# Side-chain changes in a minibinder against a PA2169 family protein

The target was a four-helix-bundle protein of the PA2169 family from Bacteroidota, and the sequence used may represent one domain of it.

Target sequence: MEESSKKIVATLNDLIQINNDRREGYKVAVAEISDPVLQELFARHSLQSEVFAAELEKQVIELQGEPVEGTRTDGKIFRIWMDIKAALSGNDRKAILNSCEYGEDVALRTYEEALMADVILPVPARQIISKQKRELQEAHNTIKTLRDAPASSARHVF

The site lay mainly along two target helices. Its nonpolar residues, including Val28, Val30, Ala31, Pro36, Ala43 and Leu47, sat among polar ones such as Glu24, Lys27, Gln39, Glu40, Arg44 and Glu50. A nearby loop supplied Glu69, Thr71 and Arg72.

The binder was a 63-residue miniprotein with two helices.

Starting sequence: MSESDELSITIIILLLKLAINDLKDFIKYKKKGDDELAKWRFEMMYKFLKNAKKKIERVIKSE

Co-folded model of the target and the binder:
């Protein structure tokens, strides 16, 4: 019982950390990207993760847990978003979008694992996580479409 | 207003939102005594403001 509450809080904190990583990765990209179509998209995705983290933090507080404050300590996820920074230095649009797609896929997998975990999530938390996962799927699809599209048709994806 | 101007205005709005959020984070981390993270947030806020100012100037000059 106390153990299941700890597992629920840990699950929510994993999702908060994924969003903190995603927020920061896109934020760095916004600061460096010159393509205005990508700049708009990356800014929207950064702000999206800020909203997602805030919604999840509220759930942690309602469970009397402590929300995590930083990026995920798993260097794998942080390193993925740092690869976007390296691709920005090369001004390689496809490499940038490949790195974004991979980061989005990691985030989606983390959400899928949270919904399939052995811990029983309270209904409000499950509903928030499911809604956020659907929005992340949309973000992932947008990145894939931009990566695979000719440059002249890229703005129609939005 | 052109589609190019509309996109520029949209980006200005988003950059200003990011800058405001970084400034709020600066206050939070100063209160916690994390001066290094606070400084980083303030610098990011400033980068977004400079980018927005540049875009605003281009919009004004297109008139």
């Amino acid at each position: 019982m106390e153990e299941s509450s700890k597992k629920i809080v840990a699950t929510l904190n994993d999702l908060i950390q994924i969003n903190n990583d995603r927020r920061e990765g896109y934020k760095v990209a916004v600061a460096e990207i010159s393509d205005p179509v990508l700049q708009e998209l990356f800014a929207r995705h950064s702000l999206q993760s800020e909203v997602f983290a805030a919604e999840l933090e509220k759930q942690v507080i309602e469970l009397q847990g402590e929300p995590v404050e930083g990026t995920r300590t798993d260097g794998k996820i942080f390193r993925i978003w740092m690869d976007i920074k390296a691709a920005l230095s090369g001004n390689d649009r496809k490499a940038i979008l490949n790195s974004c797609e991979y980061g989005e896929d990691v985030a989606l997998r983390t959400y899928e694992e949270a919904l399939m975990a052995d811990v029983i999530l309270p209904v409000p938390a499950r509903q928030i996580i499911s809604k956020q996962k659907r929005e992340l799927q949309e973000a992932h699809n947008t990145i894939k479409t931009l990566r695979d599209a000719p440059a002249s048709s890229a703005r129609h994806v939005f | 207003m052109s589609e190019s101007d509309e996109l520029s205005i949209t980006i200005i709005i988003l950059l200003l939102k990011l800058a405001i959020n970084d400034l709020k984070d600066f206050i939070k981390y100063k209160k916690k005594g994390d001066d290094e993270l606070a400084k980083w947030r303030f610098e990011m806020m400033y980068k977004f403001l400079k980018n927005a100012k540049k875009k605003i100037e281009r919009v004004i000059k297109s008139e």

All structures were computed, and each effect came from comparing predicted interfaces, with nothing measured experimentally. Each step altered the parent sequence, meaning the best design up to that point, and was judged against it.

## Step 1: Lys17Met

Lys17Met, in the binder's first helix, was predicted to bind better. Both the old lysine and the new methionine rested against target Leu47. Methionine offers similar reach without a charged tip, so it probably made a more suitable neighbor for the nonpolar leucine. Met17 was carried forward.

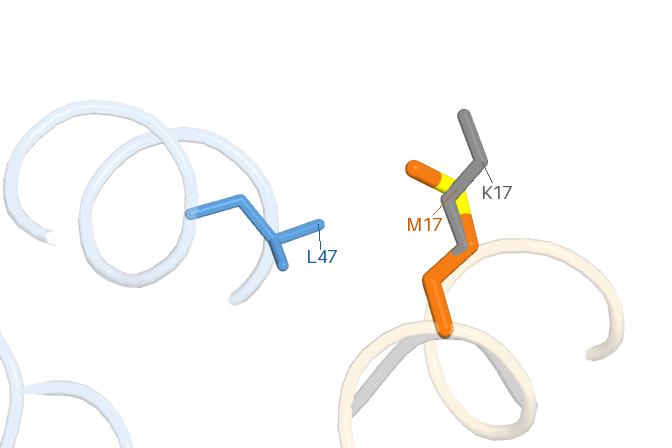
Lys17Met beside target Leu47, with the old side chain in gray, the new one in orange and target residues in blue. Only one of the repeated predictions is pictured each time, with dashes for its possible hydrogen bonds; the discussion ignores those that don't recur across predictions.

## Step 2: Asn21Asp and Leu37Met

Asn21Asp in the first helix, combined with Leu37Met in the second, underperformed in silico. Asn21 had lain against target Glu50. Asp21 formed salt bridges with target Arg23 and Lys27 but also brought a negative charge close to Glu50. Neither leucine nor methionine at binder position 37 held a steady contact.

Elsewhere, binder Asp25 and Lys47 gained salt bridges to target Arg23 and Glu32, respectively, while Asp25 also approached the like-charged Glu24. Repulsion may have outweighed the new pairings, although the two changes were not separated. Neither was kept.

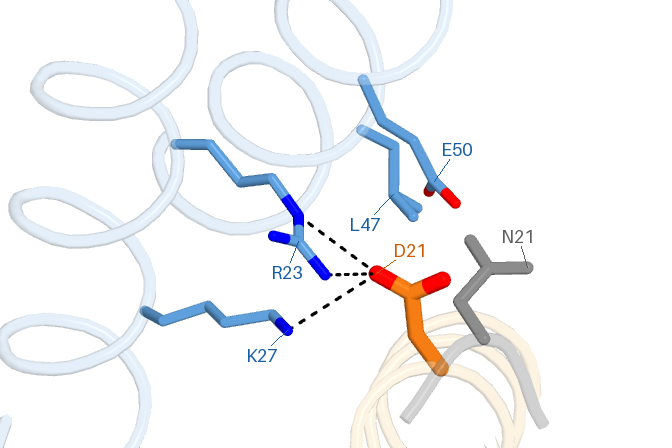
Asn21Asp with target Arg23, Lys27, Leu47 and Glu50.

## Step 3: Lys55Leu

Lys55Leu, late in the second helix, was predicted to be damaging. Lys55 had donated a hydrogen bond to target Gln39, whereas the shorter, nonpolar leucine only grazed that residue. Loss of the polar contact was the likely cost, and a new salt bridge between binder Lys47 and target Glu32 did not make up for it. Lys55 was retained.

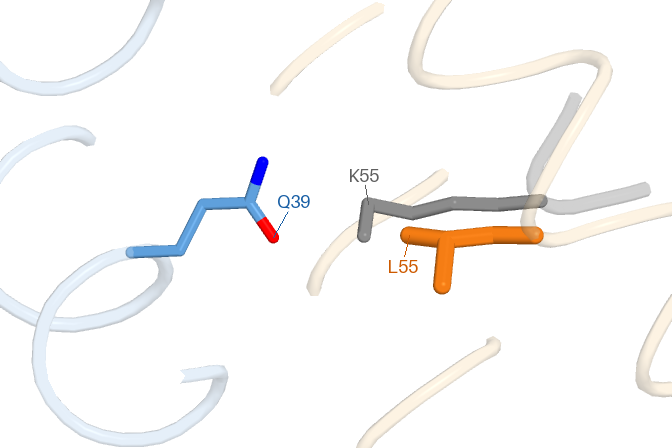
Lys55Leu near target Gln39.

## Step 4: Arg41Glu

Arg41Glu, a charge reversal in the second helix, was expected to give a stronger binder. Arg41 had formed a salt bridge with target Glu24 while sitting close to the positive Arg23 and Lys27. Glu41 paired with Lys27 instead and had Glu24 as a like-charged neighbor.

Binder Asn21 also gained a hydrogen bond to target Glu50, and binder Trp40 settled against target Val28, although binder Asp25 drew near Glu24. Removing a positive charge from beside the target's basic residues plausibly contributed to the gain. Glu41 joined Met17 in the parent sequence.

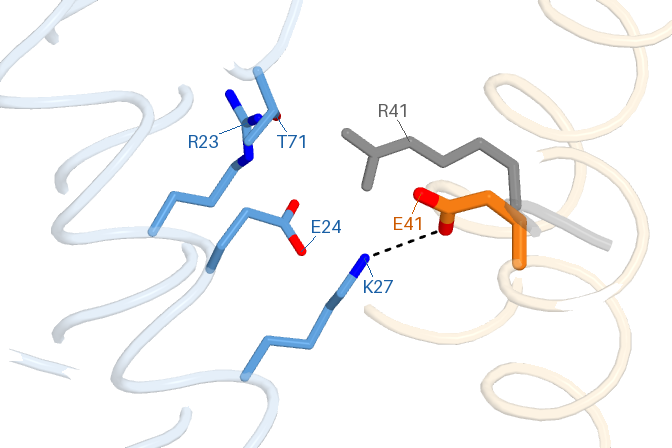
Arg41Glu among target Arg23, Glu24, Lys27 and Thr71.

## Step 5: Glu41Met

With Glu41Met, the design was predicted to bind much worse. Methionine gave up the salt bridge to target Lys27 and made only marginal contact with it or with Glu24. Binder Leu18 gained contact with Lys27, but binder Leu7 lost its contact with target Pro36. A nonpolar side chain appeared poorly suited to this charged patch, even though it removed the repulsion from Glu24. Glu41 stayed.

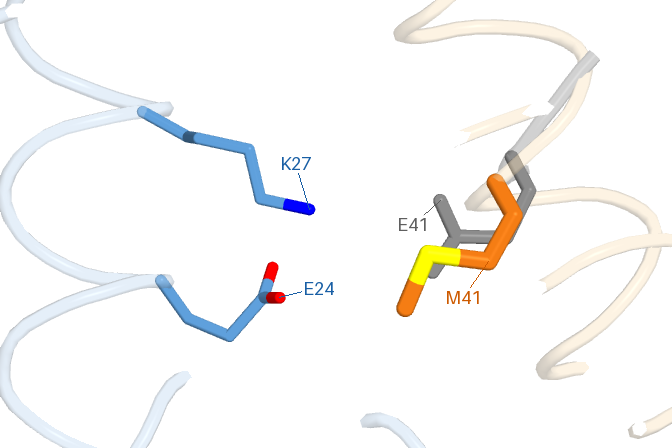
Glu41Met beside target Glu24 and Lys27.

## Step 6: Asn21Ile

Asn21Ile was predicted to be tolerated, with essentially no difference from the parent sequence. Isoleucine still leaned against target Glu50 but could not reproduce the asparagine's hydrogen bond. That bond therefore seemed to add little, perhaps because an exposed glutamate can bond to water just as readily. The parent sequence kept Asn21.

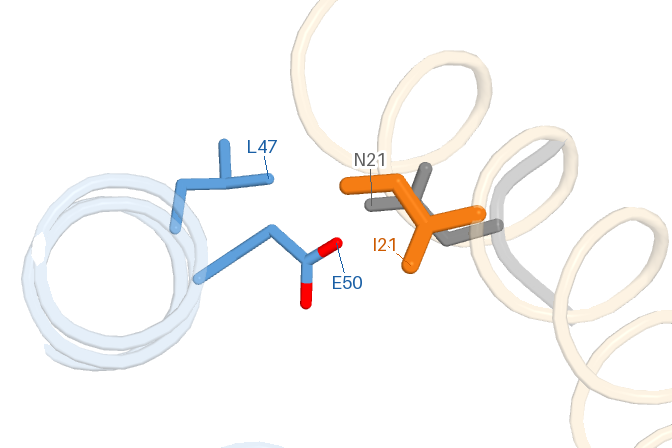
Asn21Ile near target Leu47 and Glu50.

## Step 7: Leu15Gln and Asp22Asn

Together, the first-helix changes Leu15Gln and Asp22Asn were expected to yield a far weaker binder. Leu15 had only brushed target Val30 and Gln39, and Gln15 kept just a faint contact with Gln39. Asn22 remained against target Lys27, but a hydrogen bond replaced the aspartate's salt bridge.

Binder Ile11 lost contact with target Glu40, and the bond from binder Lys55 to Gln39 disappeared. Binder Asp25 gained salt bridges to Arg23 and Lys27, and binder Leu18 reached Lys27, without rescuing the design. Either neutralizing position 22 or making position 15 polar could have unsettled the interface. Both changes were discarded.

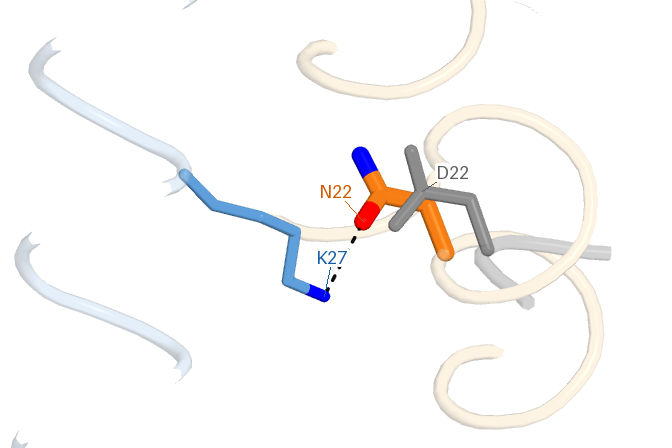
Asp22Asn beside target Lys27.

## Step 8: Thr10Val

Thr10Val, early in the first helix, performed on a par with the parent sequence in silico. Threonine and valine have nearly the same branched shape, and both lay against target Glu40. The contact apparently did not depend on the threonine hydroxyl. Thr10 remained in place.

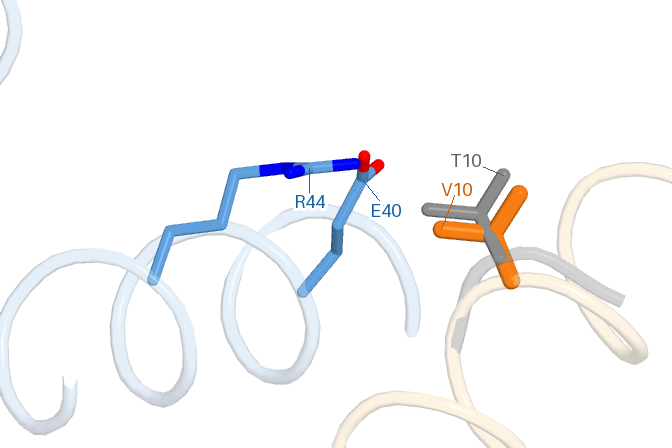
Thr10Val near target Glu40 and Arg44.

## Step 9: Leu18Met

The Leu18Met variant was predicted to bind about as well as the parent sequence. Leu18, in the middle of the first helix, had covered target Val30, Ala43 and Leu47. Methionine preserved these contacts and also reached Lys27. Binder Leu14 gained contact with Leu47, while binder Asp22 no longer nestled against Lys27. The nonpolar patch seemed to accommodate a flexible chain of similar size without rewarding it, and Leu18 was kept.

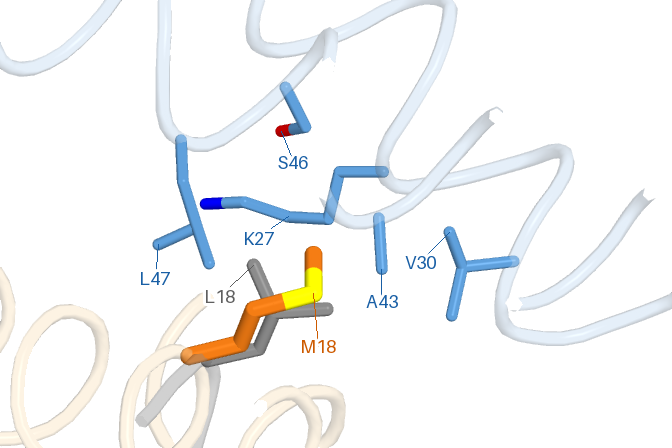
Leu18Met with target Lys27, Val30, Ala43, Ser46 and Leu47.

## Step 10: Asp22Tyr and Glu41Trp

The pairing of Asp22Tyr with Glu41Trp was predicted to be severely damaging. In the parent sequence, both acidic residues had formed salt bridges with target Lys27, one from each binder helix. The variant could not be placed reliably on the target, so its contacts could not be interpreted. Losing both charges, adding two bulky rings, or both together may have been responsible. The acidic residues were retained.

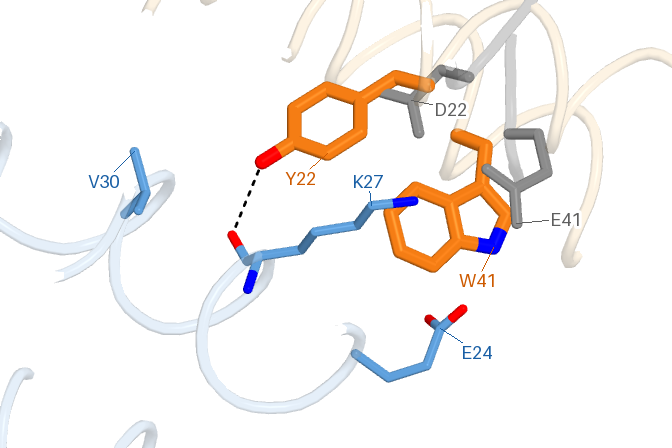
Asp22Tyr and Glu41Trp with target Glu24, Lys27 and Val30.

## Step 11: Met17Lys and Asn21Thr

Met17Lys with Asn21Thr left predicted binding about the same. The restored lysine touched target Leu47 as methionine had, and Thr21 lay against target Glu50 without the hydrogen bond, much like Ile21 in step 6.

The contacts did not explain why reversing step 1 carried no evident cost. Threonine may have compensated, or the advantage of methionine may have depended on the surrounding sequence. Met17 and Asn21 stayed in the parent sequence.

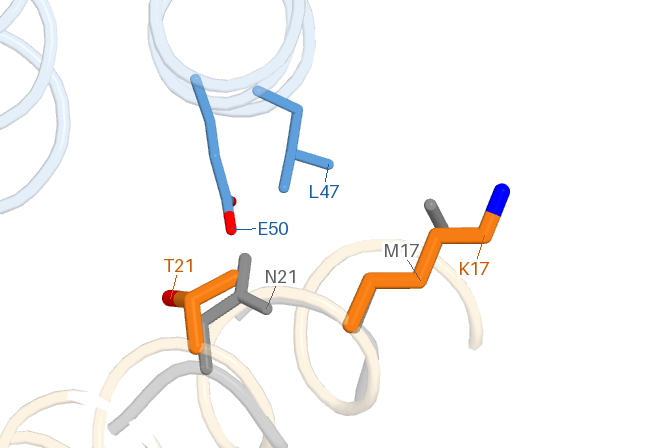
Met17Lys and Asn21Thr near target Leu47 and Glu50.

## Step 12: Lys32Arg and Trp40Tyr

Lys32Arg in the first helix, together with Trp40Tyr in the second, outperformed the parent sequence in silico. Arg32 preserved the lysine's salt bridge to Glu69 in the target loop. Tyr40 exchanged the tryptophan's contact with target Val28 for a hydrogen bond to Glu24, and binder Asp25 was no longer close to that glutamate.

A hydroxyl donor suits a carboxylate, and arginine offers a broader bonding surface than lysine, so either change could have helped. Both were carried forward.

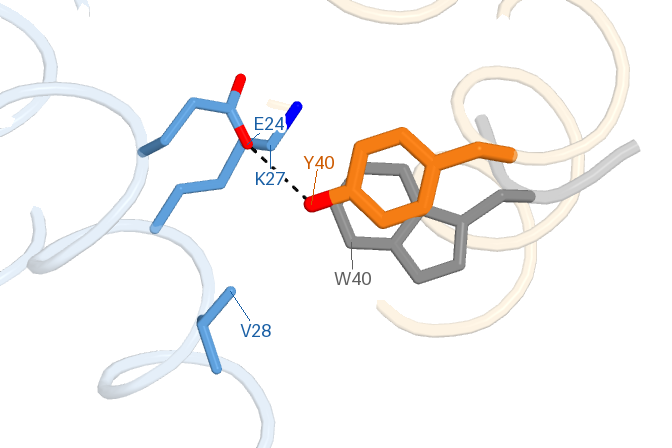
Trp40Tyr with target Glu24, Lys27 and Val28.

## Step 13: Leu18Ile and Arg32Lys

The design carrying Leu18Ile and Arg32Lys was predicted to bind worse. Isoleucine, which branches closer to the backbone than leucine, kept contact with target Ala43 and Leu47 and gained Lys27, but lost Val30. Lys32 scarcely reached target Glu69, although lysine had formed that salt bridge in earlier designs.

New contacts from binder Leu14 to target Leu47 and from binder Lys47 to target Ala31 did not compensate. Poorer coverage of the nonpolar patch and the lost salt bridge were both plausible causes. Neither change was adopted.

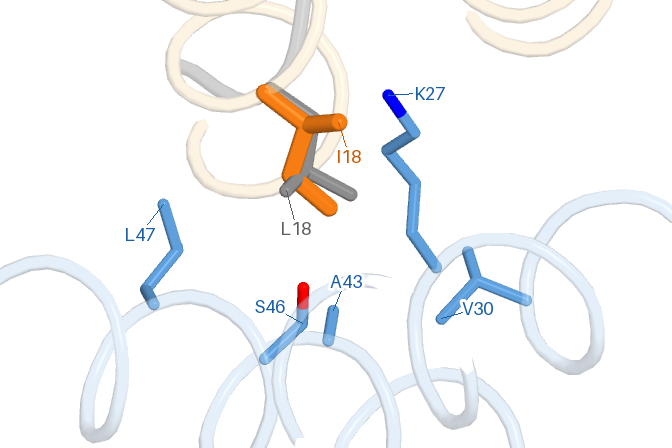
Leu18Ile with target Lys27, Val30, Ala43, Ser46 and Leu47.

## Step 14: Glu41His

Glu41His was predicted to be tolerated, bringing no clear gain or loss. Histidine made only slight contact with target Glu24 and Lys27, dropping both the repulsion and the salt bridge.

The bridge was thus dispensable in this parent sequence. Methionine had lost the same interactions in step 5 at a large predicted cost, so contacts alone did not explain the difference. Histidine's polarity, or the arrival of Tyr40 and Arg32, may have mattered. Glu41 was kept.

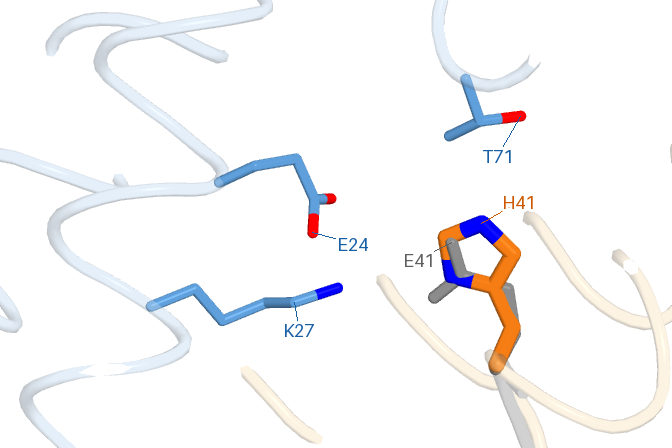
Glu41His near target Glu24, Lys27 and Thr71.

## Step 15: Leu18Tyr and Tyr29Met

Leu18Tyr and Tyr29Met, both in the first helix, together underperformed by a wide margin in silico. Leu18 had fitted against target Val30, Ala43 and Leu47, whereas Tyr29 had lacked a consistent target contact. No trustworthy binding arrangement emerged for the variant. A large, rigid ring with a hydroxyl may have overfilled the space at position 18, though an effect of Met29 on the binder's fold could not be excluded. The parent sequence was unchanged.

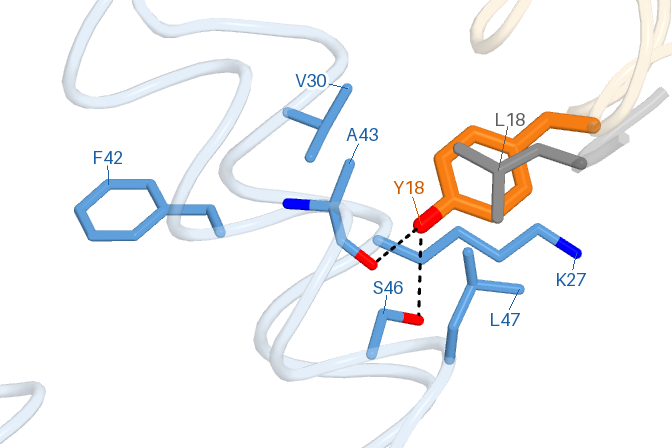
Leu18Tyr with target Lys27, Val30, Phe42, Ala43, Ser46 and Leu47.

## Step 16: Asn51Arg

Asn51Arg, in the second helix, was expected to produce a weaker binder. Asn51 had made little contact with target Gln39. The longer arginine lay against target Ala31 and hydrogen-bonded to the backbone of Val30, Ala31 and Ile33, but binder Lys55 lost its bond to Gln39. That loss, also seen in steps 3 and 7, may have combined with the cost of immobilizing a flexible side chain to outweigh the new bonds. Asn51 was retained.

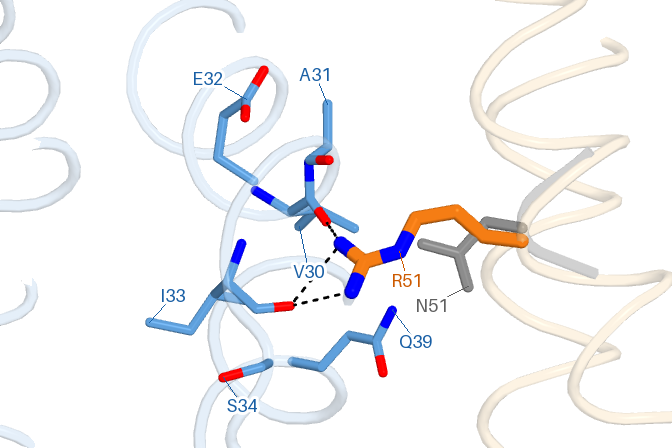
Asn51Arg with target Val30, Ala31, Glu32, Ile33, Ser34 and Gln39.

## The resulting design

The best design was the one from step 12, carrying Lys17Met, Lys32Arg, Trp40Tyr and Arg41Glu. It was predicted to bind far better than the starting sequence, and its interface was modelled with confidence.

Final sequence: MSESDELSITIIILLLMLAINDLKDFIKYKKRGDDELAKYEFEMMYKFLKNAKKKIERVIKSE

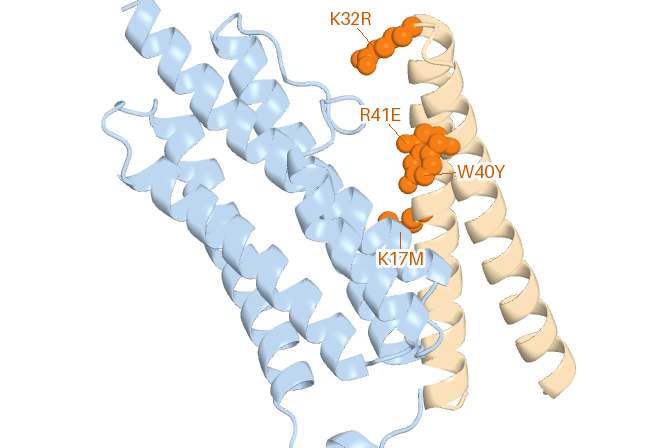
The whole final complex, with the target in pale blue, the binder in pale orange and side chains that differ from the start as orange spheres.

## What the predictions favored against this target

The modelled interface rested on a largely nonpolar stripe of the first helix. Binder Leu7, Thr10, Ile11 and Leu14 lay along the target helix from Pro36 to Arg44, Met17 met Leu47, and Leu18 covered Val30, Ala43 and Leu47. From the second helix, Met44 and Phe48 lay against target Lys27, with Phe48 extending to Val30 and Ala31, and Leu37 touched Arg72. Several of these positions were never varied. The predictions accepted leucine or methionine at position 18 and threonine or valine at 10, while the preference for methionine at 17 was less certain.

Around this core, the predictions favored complementary polar groups: Asp22 facing target Lys27, glutamate or histidine at 41, Lys55 bonding to target Gln39, and Arg32 and Tyr40, introduced as a pair, engaging Glu69 and Glu24. Position 21 accepted varied uncharged side chains.

They argued against arginine or methionine at 41, leucine at 55 and arginine at 51. More tentatively, because the changes came in pairs, they disfavored isoleucine or tyrosine at 18, aspartate at 21 beside target Glu50, and loss of the acid at 22. Added salt bridges and hydrogen bonds were not enough to improve predicted binding when they came with new repulsion or displaced the bond to Gln39.